# A helical minibinder against a Fulvimarina proteophosphoglycan

The target was a proteophosphoglycan from Fulvimarina pelagi, possibly a single domain of it: MMNDTNRTDSAGLAALAARAEGASATGAPVERWNPPYCGKIDMRIARDGRWFYQGSPIERPSLVRLFASVLKVEGDGETYLVTPVEKLIITVEDAHFIAVEVARHLEGEEPALTFRTNIGDLVTAGPDHAIELPDVLDDAFTPYLLVRAGLRAKLSRPVAMEVAEWLEKDADGIFLRSGGVRFAGPKGGLADE

The starting binder had 85 residues: MRRRSRRERELREFFREAFREYGKEVYEELREEGYSDEEIERLMREAFYNFLHELAQIFPFAYLLYRFPDFYDEVEEIIREVIRR

In silico complex, binder last:
């Protein structure tokens, strides 16, 4: 794990933000639309964040961003593409997004972690965007970040390792601070176990 | 009637922004490949209608875009906006 090169500050945040330009940070106003359910389509978000339609990868970034902007998880636990005129169920194998970069910076005197997703969203872990820091499973530390209502970003392995460098420990256990929030970390730590 | 007109407006606005983002990508690709300004406008027009065709294969509701009488004028305006610096 690269120590000094993995830590970022305001310059790293600016670079991360520049790479996110042009992406929809909040998605379309899907909550305002109440369209009829029109069925399930053969669209799939794979475990690695790639999108497929009828088995073929959707590679054009603007098309992926369009579909991502209309994602909604409803009370039935299903993931929908929602437009003003119809909603369609799609398949999501793991998470809706992948967090592919992270920058640690200060908001005032408090640390904050801002992530960039594979579709260009910027998300700062904090009161509105919780991060789950689960125990290691099958030798992998795989956090998940809440992006928006029911939609999560799985941290890529490199990003998870950067986050691991910023875990702290006190008498109550291991934790991560971001955005004024203390998120409970994995019980027994990571590499020191 | 009024509800239908609002939904059509929202659908149109939603896809208008998507076409702008798509147009920026296509424009940059065509510039990098060295096409002339005249070729770029024509090729972007072809790309926009192919993009609509792709959407219609996924979202049958995309056929509604053909029913907006000024949609094609908006496509031309978006192309001009993207090419204009």
């Amino acid at each position: 794990m690269m120590n000094d090169t993995n830590r970022t500050d305001s310059a790293g945040l600016a670079a991360l933000a520049a790479r996110a330009e042009g992406a929809s940070a909040t998605g379309a106003p899907v909550e305002r639309w109440n369209p009829p359910y029109c069925g399930k389509i053969d669209m799939r978000i794979a475990r690695d964040g790639r999108w497929f339609y009828q088995g073929s990868p959707i590679e054009r970034p603007s098309l992926v961003r369009l579909f991502a902007s209309v994602l909604k998880v409803e009370g039935d636990g299903e993931t929908y593409l929602v437009t003003p005129v119809e909603k369609l169920i799609i398949t999501v194998e793991d998470a809706h997004f992948i967090a592919v970069e992270v920058a640690r910076h200060l908001e005032g005197e408090e640390p904050a972690l801002t992530f960039r997703t594979n579709i260009g969203d910027l998300v700062t872990a904090g009161p509105d965007h919780a991060i789950e820091l689960p125990d290691v499973l099958d030798d992998a530390f795989t956090p998940y970040l809440l992006v928006r209502a029911g939609l999560r970003a799985k941290l890529s392995r490199p990003v998870a390792m950067e986050v691991a460098e910023w875990l702290e420990k006190d008498a109550d256990g291991i934790f991560l601070r971001s955005g004024g929030v203390r998120f409970a970390g994995p019980k027994g730590g990571l590499a020191d176990e | 009637m009024r509800r239908r007109s609002r939904r059509e407006r929202e659908l149109r606005e939603f896809f208008r922004e998507a076409f702008r983002e798509y147009g920026k990508e296509v424009y940059e690709e065509l510039r990098e490949e060295g096409y002339s300004d005249e070729e770029i406008e024509r090729l972007m027009r072809e790309a926009f209608y192919n993009f609509l065709h792709e959407l219609a294969q996924i979202f049958p509701f995309a056929y509604l875009l053909y029913r907006f009488p000024d949609f094609y004028d908006e496509v031309e305006e978006i192309i001009r906006e993207v090419i204009r610096r």

Let us begin with the site. On the target, a helical stretch presented Ser62, Leu63, Arg65, Leu66 and Phe67, with Arg60 just before it. Strands contributed Met43, Tyr53, Leu81, Thr83, Glu86 and Leu88, and loops added Trp33, Pro84 and Val85. Three binder helices and a loop met this surface.

Every structure and outcome here was predicted by computer, and none was measured. Each trial mutated the best binder so far, which we will call the template, and was compared with it.

## The target's helix and its hydrophobic neighbours

Trial 1, Glu25Leu in the first helix, scored level with the template. Glutamate had hydrogen-bonded to the target's Ser62 and formed a salt bridge with Arg65, while leucine only grazed them. New packing by binder Phe51 and Pro60 may have compensated. The starting design remained the template.

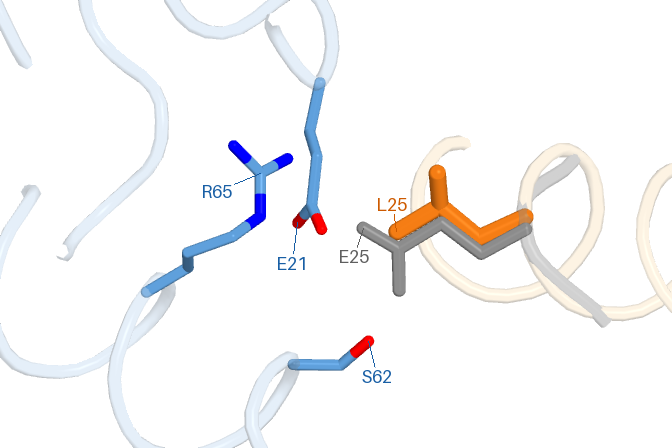
Glu25Leu near target Glu21, Ser62 and Arg65, with the old side chain gray, the new one orange and target residues blue. Dashes in these pictures mark polar contacts in a single prediction; the text follows the consensus of the predictions, so the two can differ.

With Leu55Ile and Phe59Ile in trial 2, the modelled interface deteriorated. Position 55, in the second helix, kept the target's Leu66 but lost Phe67. Position 59, in the following loop, kept Phe67 but lost Leu81 and Leu88. The β-branched replacements apparently lacked the reach for this hydrophobic patch.

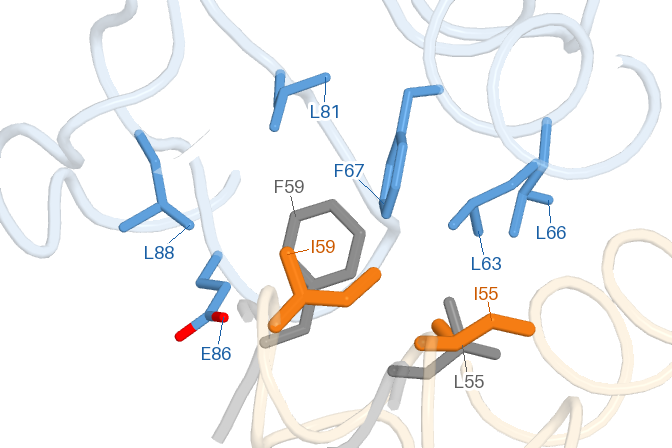
Leu55Ile and Phe59Ile among target Leu66, Phe67, Leu81 and Leu88.

Trial 3 combined Tyr22Asp, Glu54Ile and Phe61Ile, and scored below the template. Aspartate replaced tyrosine's packing on the target's Arg60 with a salt bridge, and Ile54 settled against Leu63. In the third helix, however, position 61 lost target Thr83 and Glu86, keeping only Val85, which may have outweighed those gains.

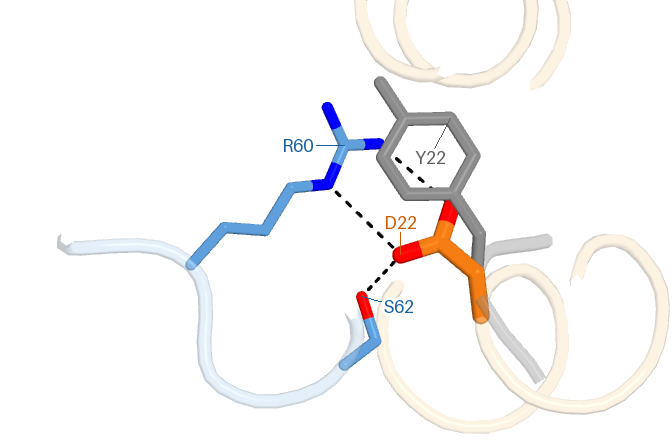
Tyr22Asp beside target Arg60 and Ser62.

Tyr22Glu with Gln57Tyr, trial 4, was expected to hurt. Glu22 paired with the target's Arg60 and hydrogen-bonded to Ser62, but binder Glu25 lost its own bonds to that serine. Tyr57 traded a backbone hydrogen bond to target Tyr53 for packing there and a bond to Gln54. The new polar contacts may merely have displaced old ones.

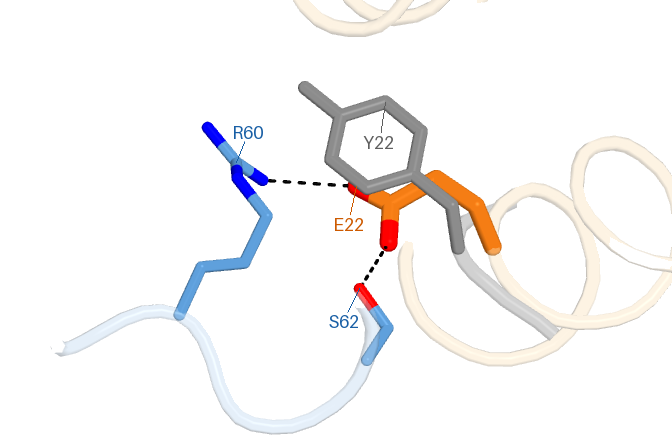
Tyr22Glu with target Arg60 and Ser62.

Glu10Thr, Tyr22Ser and Glu25Pro made the binder of trial 5 far less likely to bind, by the model. No reliable placement emerged. The original residues had engaged the target's Trp33, Arg60 and Ser62, respectively. All three replacements were shorter, and proline may also have disrupted the first helix.

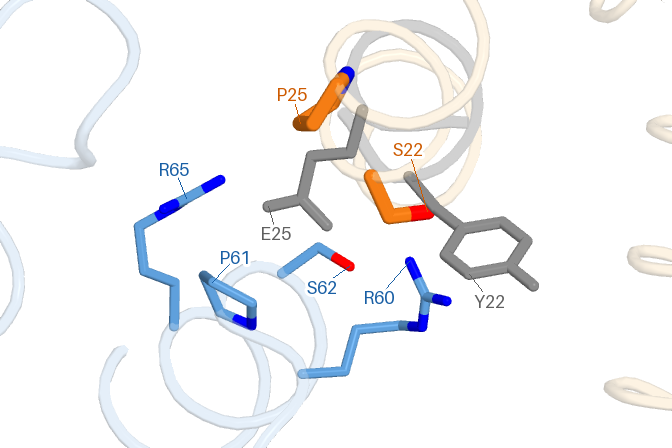
Tyr22Ser and Glu25Pro near target Arg60, Pro61, Ser62 and Arg65.

In trial 6, Phe14Met, Leu55His and Ile58Thr scored far below the template, also without a dependable binding mode. The original trio had covered the target's Leu66, Val70, Phe67, Met43 and Tyr53. Putting polar histidine and threonine against such nonpolar surface was a plausible cause.

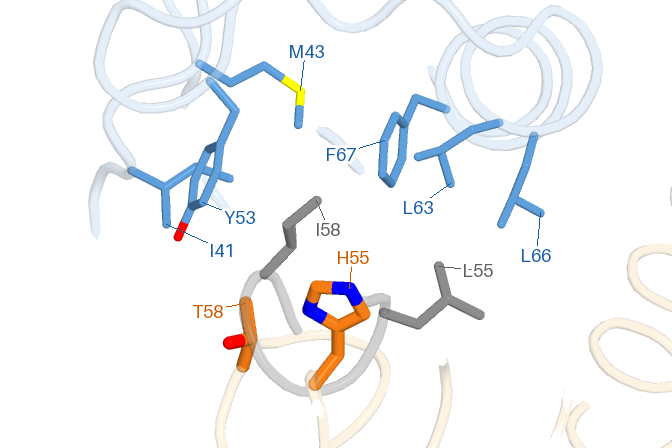
Leu55His and Ile58Thr facing target Met43, Tyr53, Leu66 and Phe67.

## Around the target's Trp33 and Glu86

Trial 7 tested Glu10Ser alone, and the modelled interface deteriorated. Serine still lay against the target's Trp33 and Pro84 but lost glutamate's hydrogen bond to Trp33. In this pose, the longer side chain's reach seemed useful.

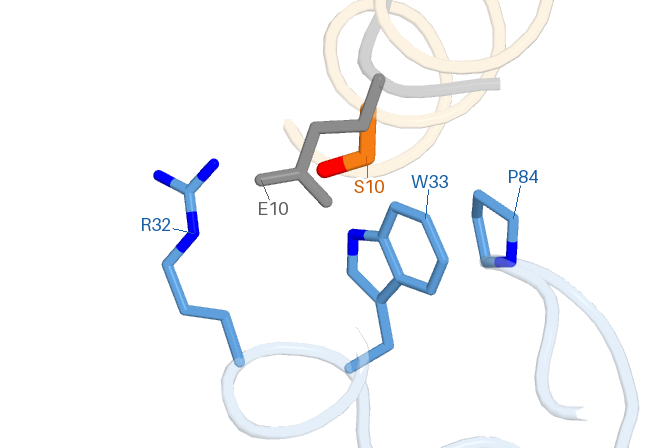
Glu10Ser beside target Arg32, Trp33 and Pro84.

Leu64Ile, in trial 8, was expected to hurt as well. Neither version of this third-helix residue touched the target consistently, so the contacts offered no explanation.

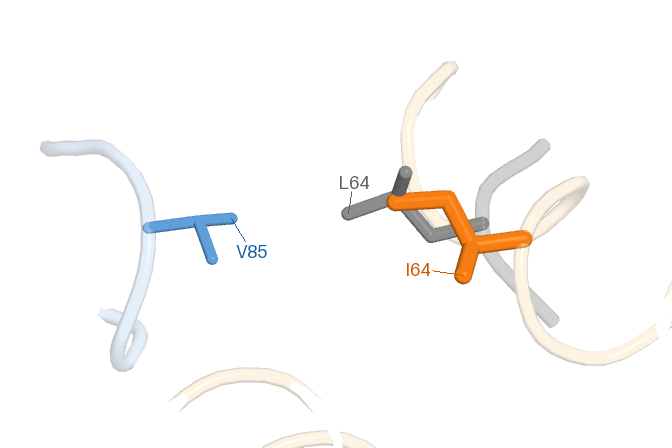
Leu64Ile and target Val85.

Trial 9 brought Tyr22Arg, Leu55Met and Phe59Ile, and the design became much less likely to bind, by the model. Its position on the target was uncertain. Arginine put a positive charge where tyrosine had met the target's Arg60, and the other mutations altered the packing around Phe67. Either could have contributed.

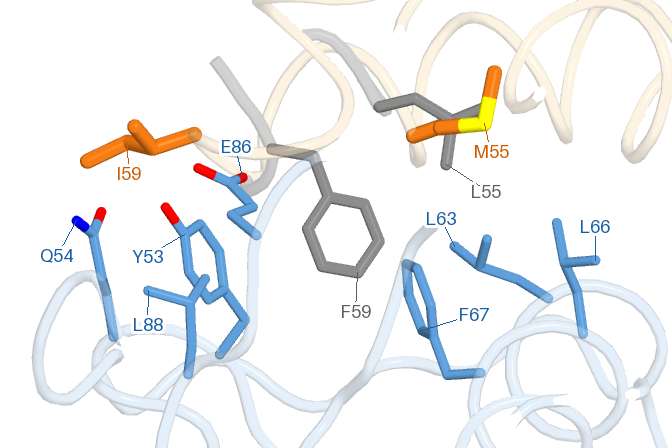
Leu55Met and Phe59Ile near target Leu66, Phe67 and Leu88.

With Phe61Arg in trial 10, the modelled interface improved. Phenylalanine had rested on the target's Thr83, Val85 and Glu86. Arginine kept the latter two, reached Cys38 and made a backbone hydrogen bond to Glu86. Binder Ala62 gained a backbone bond to Glu86 too, along with packing on Thr83. The benefit seemed to come from seating the backbone against this strand, as no salt bridge appeared. This became the template.

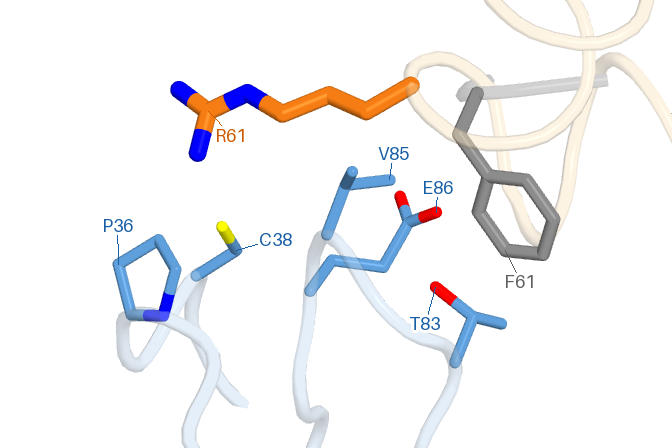
Phe61Arg among target Cys38, Thr83, Val85 and Glu86.

Arg7Ile and Arg61Ile, trial 11, scored far below that template. Position 7 met the target's Pro84 either way. Ile61 retained only Val85, and both backbone bonds to target Glu86 disappeared, making position 61 the likelier cause.

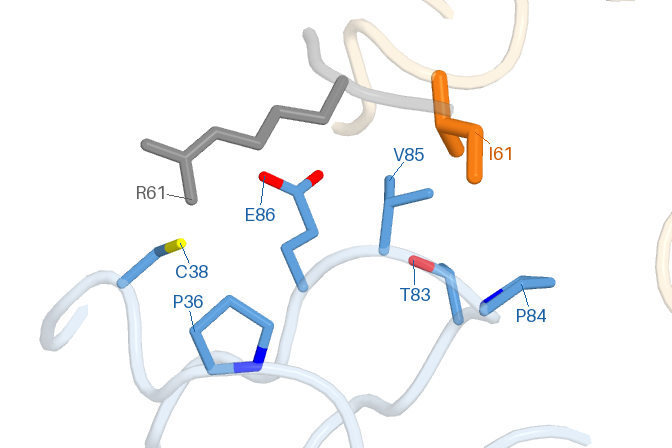
Arg61Ile beside target Cys38, Val85 and Glu86.

Trial 12, with Glu54Lys, Phe59Glu and Ala62Gly, was expected to hurt badly, and yielded no trustworthy pose. Glu54 had only brushed the target's Leu63, but Phe59 had nestled among Phe67, Leu81, Thr83, Glu86 and Leu88. A carboxylate probably suited that largely hydrophobic pocket poorly, and glycine may have loosened the helix beside it.

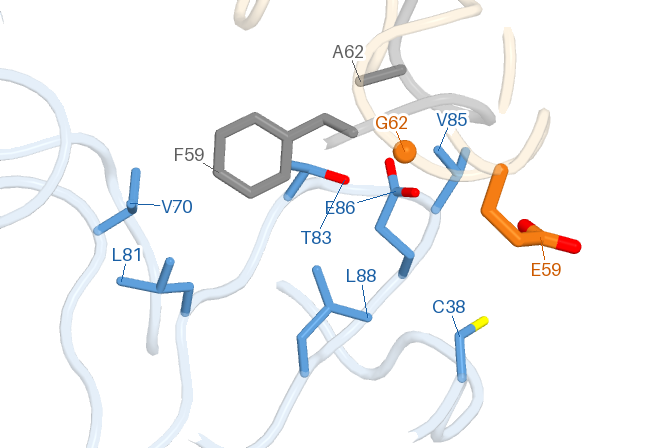
Phe59Glu and Ala62Gly near target Leu81, Thr83, Glu86 and Leu88.

## Along the binder's first two helices

Tyr22Val, Glu28Arg and Phe51Leu made trial 13 more likely to bind, by the model. Valine still met the target's Arg60, Leu51 kept Leu63 while releasing Leu66, and position 28 had no lasting contact before or after. Smaller hydrophobic residues may have fitted more easily, but the contacts did not explain the gain. All three mutations entered the template.

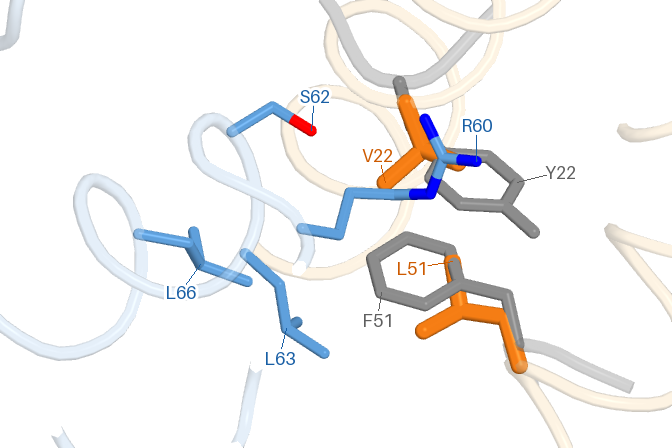
Tyr22Val and Phe51Leu with target Arg60, Leu63 and Leu66.

After Arg6Asp, Glu25Trp and Val26Tyr in trial 14, the modelled interface deteriorated sharply. Asp6 removed a like-charge encounter with the target's Arg32, and Tyr26 found no stable partner. Trp25 lay against target Pro61 and Arg65 but gave up glutamate's salt bridges to Arg60 and Arg65 and its bonds to Ser62, perhaps the main cost.

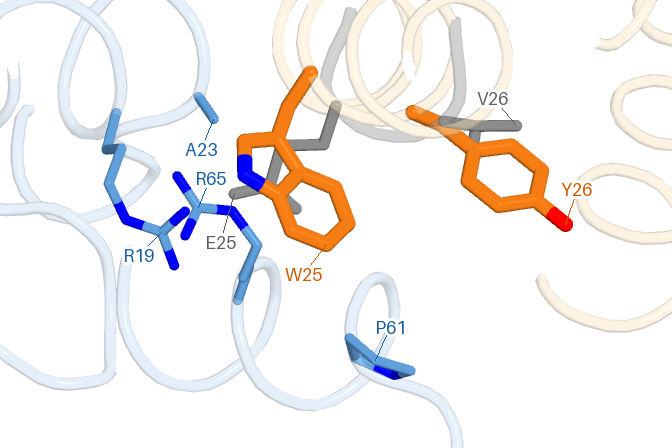
Glu25Trp and Val26Tyr near target Pro61 and Arg65.

Trial 15 isolated Glu25Ala, which scored far below the template. The same polar network vanished, and alanine scarcely reached the target's Ser62. Since leucine had been tolerated in the starting design, this position seemed to need a medium-sized side chain more than a charge.

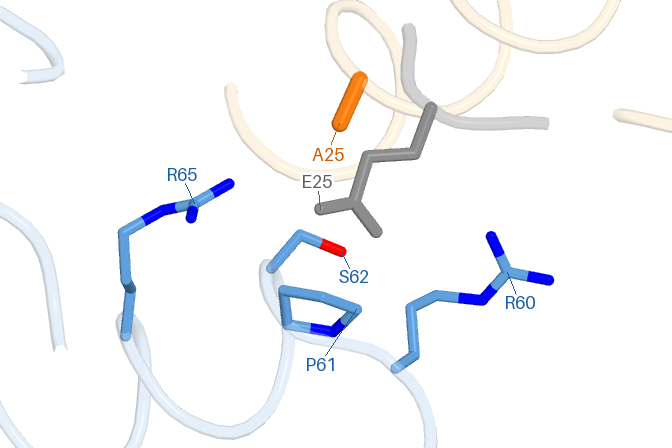
Glu25Ala facing target Arg60, Ser62 and Arg65.

Glu10Met, Leu51Val and Ile58Trp, in trial 16, were expected to hurt greatly, and the binder had no convincing placement. Methionine could not reproduce Glu10's salt bridge to the target's Arg32, and valine shortened the side chain facing Leu63. Tryptophan may have crowded the space by target Tyr53 and Phe67.

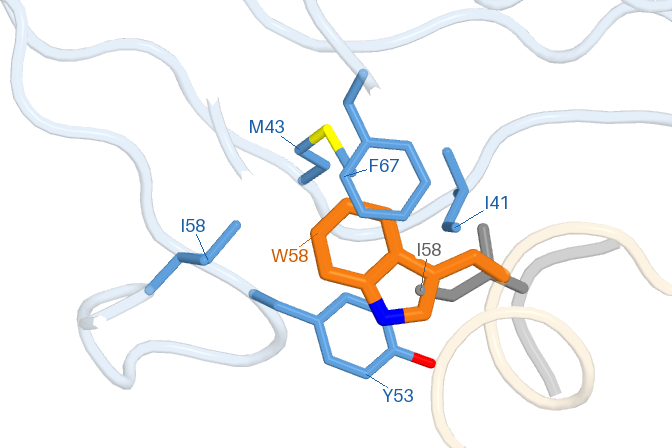
Ile58Trp among target Met43, Tyr53 and Phe67.

Trial 17 introduced Glu17Tyr and Glu21Phe, and the modelled interface improved. Both first-helix glutamates had been nearly idle. Tyr17 now covered the target's Gly27, Ala28 and Leu66 and hydrogen-bonded to Ser69, while Phe21 lay across Arg65, Leu66 and Ser69. The rings probably helped by burying more surface. The pose shifted, and binder Glu10 lost its bond to target Trp33, so that bond was evidently dispensable here. Both mutations joined the template.

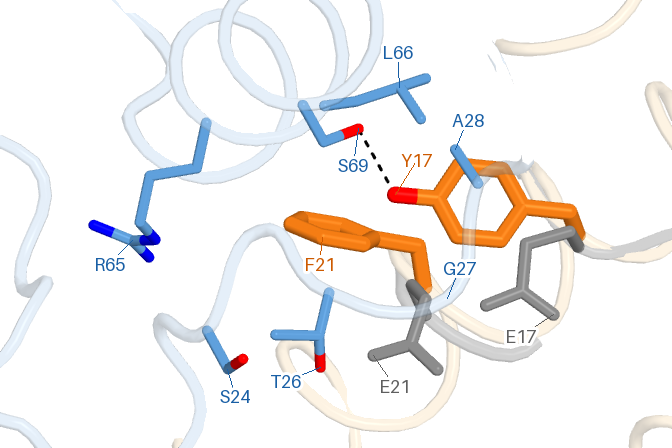
Glu17Tyr and Glu21Phe by target Ala28, Arg65, Leu66 and Ser69.

Leu11Val, Glu25Leu and Ile58Val, trial 18, scored above that template and were kept. Val11 held the target's Val85 but released Pro84. Leu25 gave up the salt bridge while packing against target Glu21, Ser62 and Arg65. Val58 lost target Ile41 but retained Met43, Tyr53 and Phe67, and binder Gln57 regained its backbone bond to Tyr53. The fit may have become snugger, though no single mutation could be credited.

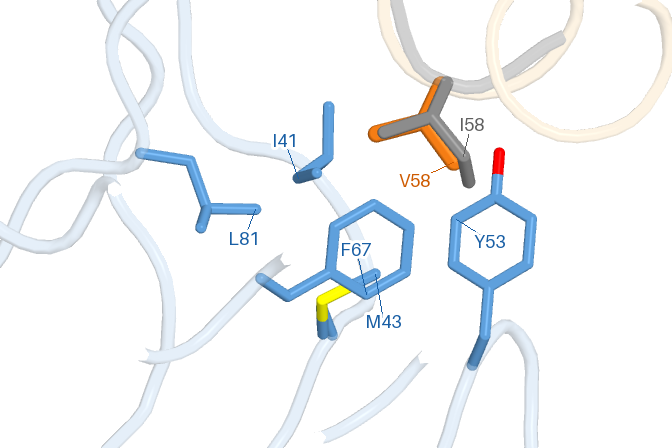
Ile58Val among target Ile41, Met43, Tyr53 and Phe67.

## The whole interface

The trial 18 design was the best overall. It scored far above the start, with a confidently predicted interface, and carried the mutations from trials 10, 13, 17 and 18: MRRRSRREREVREFFRYAFRFVGKLVYRELREEGYSDEEIERLMREAFYNLLHELAQVFPRAYLLYRFPDFYDEVEEIIREVIRR

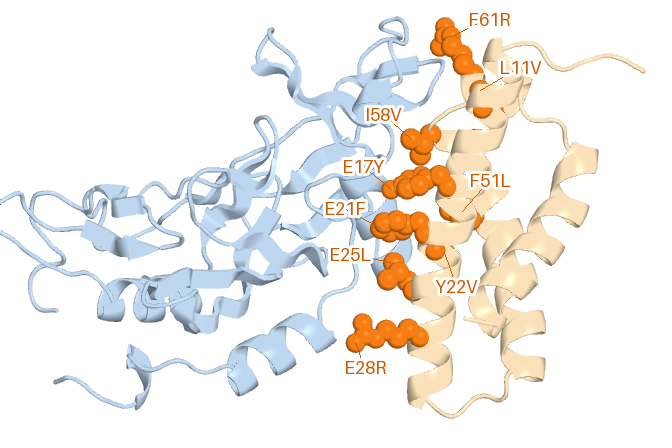
The final complex, with the target pale blue, the binder pale orange and side chains that differ from the start as orange spheres.

So what did this target want? The predictions favored a hydrophobic centre, with binder Leu55, a compact nonpolar residue at 58 and Phe59 gathered around the target's Phe67. They favored aromatic rings at binder 17 and 21 over target Leu66 and Ser69, with Phe14 retained by Trp33. At the strand, they favored binder Arg61 and Ala62, both making backbone bonds to target Glu86.

Modest hydrophobic residues at binder 11, 22 and 51 suited the model, though these came only in combinations. Position 25 accepted glutamate or leucine, while alanine there, serine at 10 and isoleucine at 64 each lowered the prediction alone. The combined trials also argued against polar residues at 55, 58 and 59, tryptophan at 25 or 58, isoleucine at 59 or 61, and proline within the first helix. An acid at binder 22 paired with target Arg60 but never came with a predicted gain.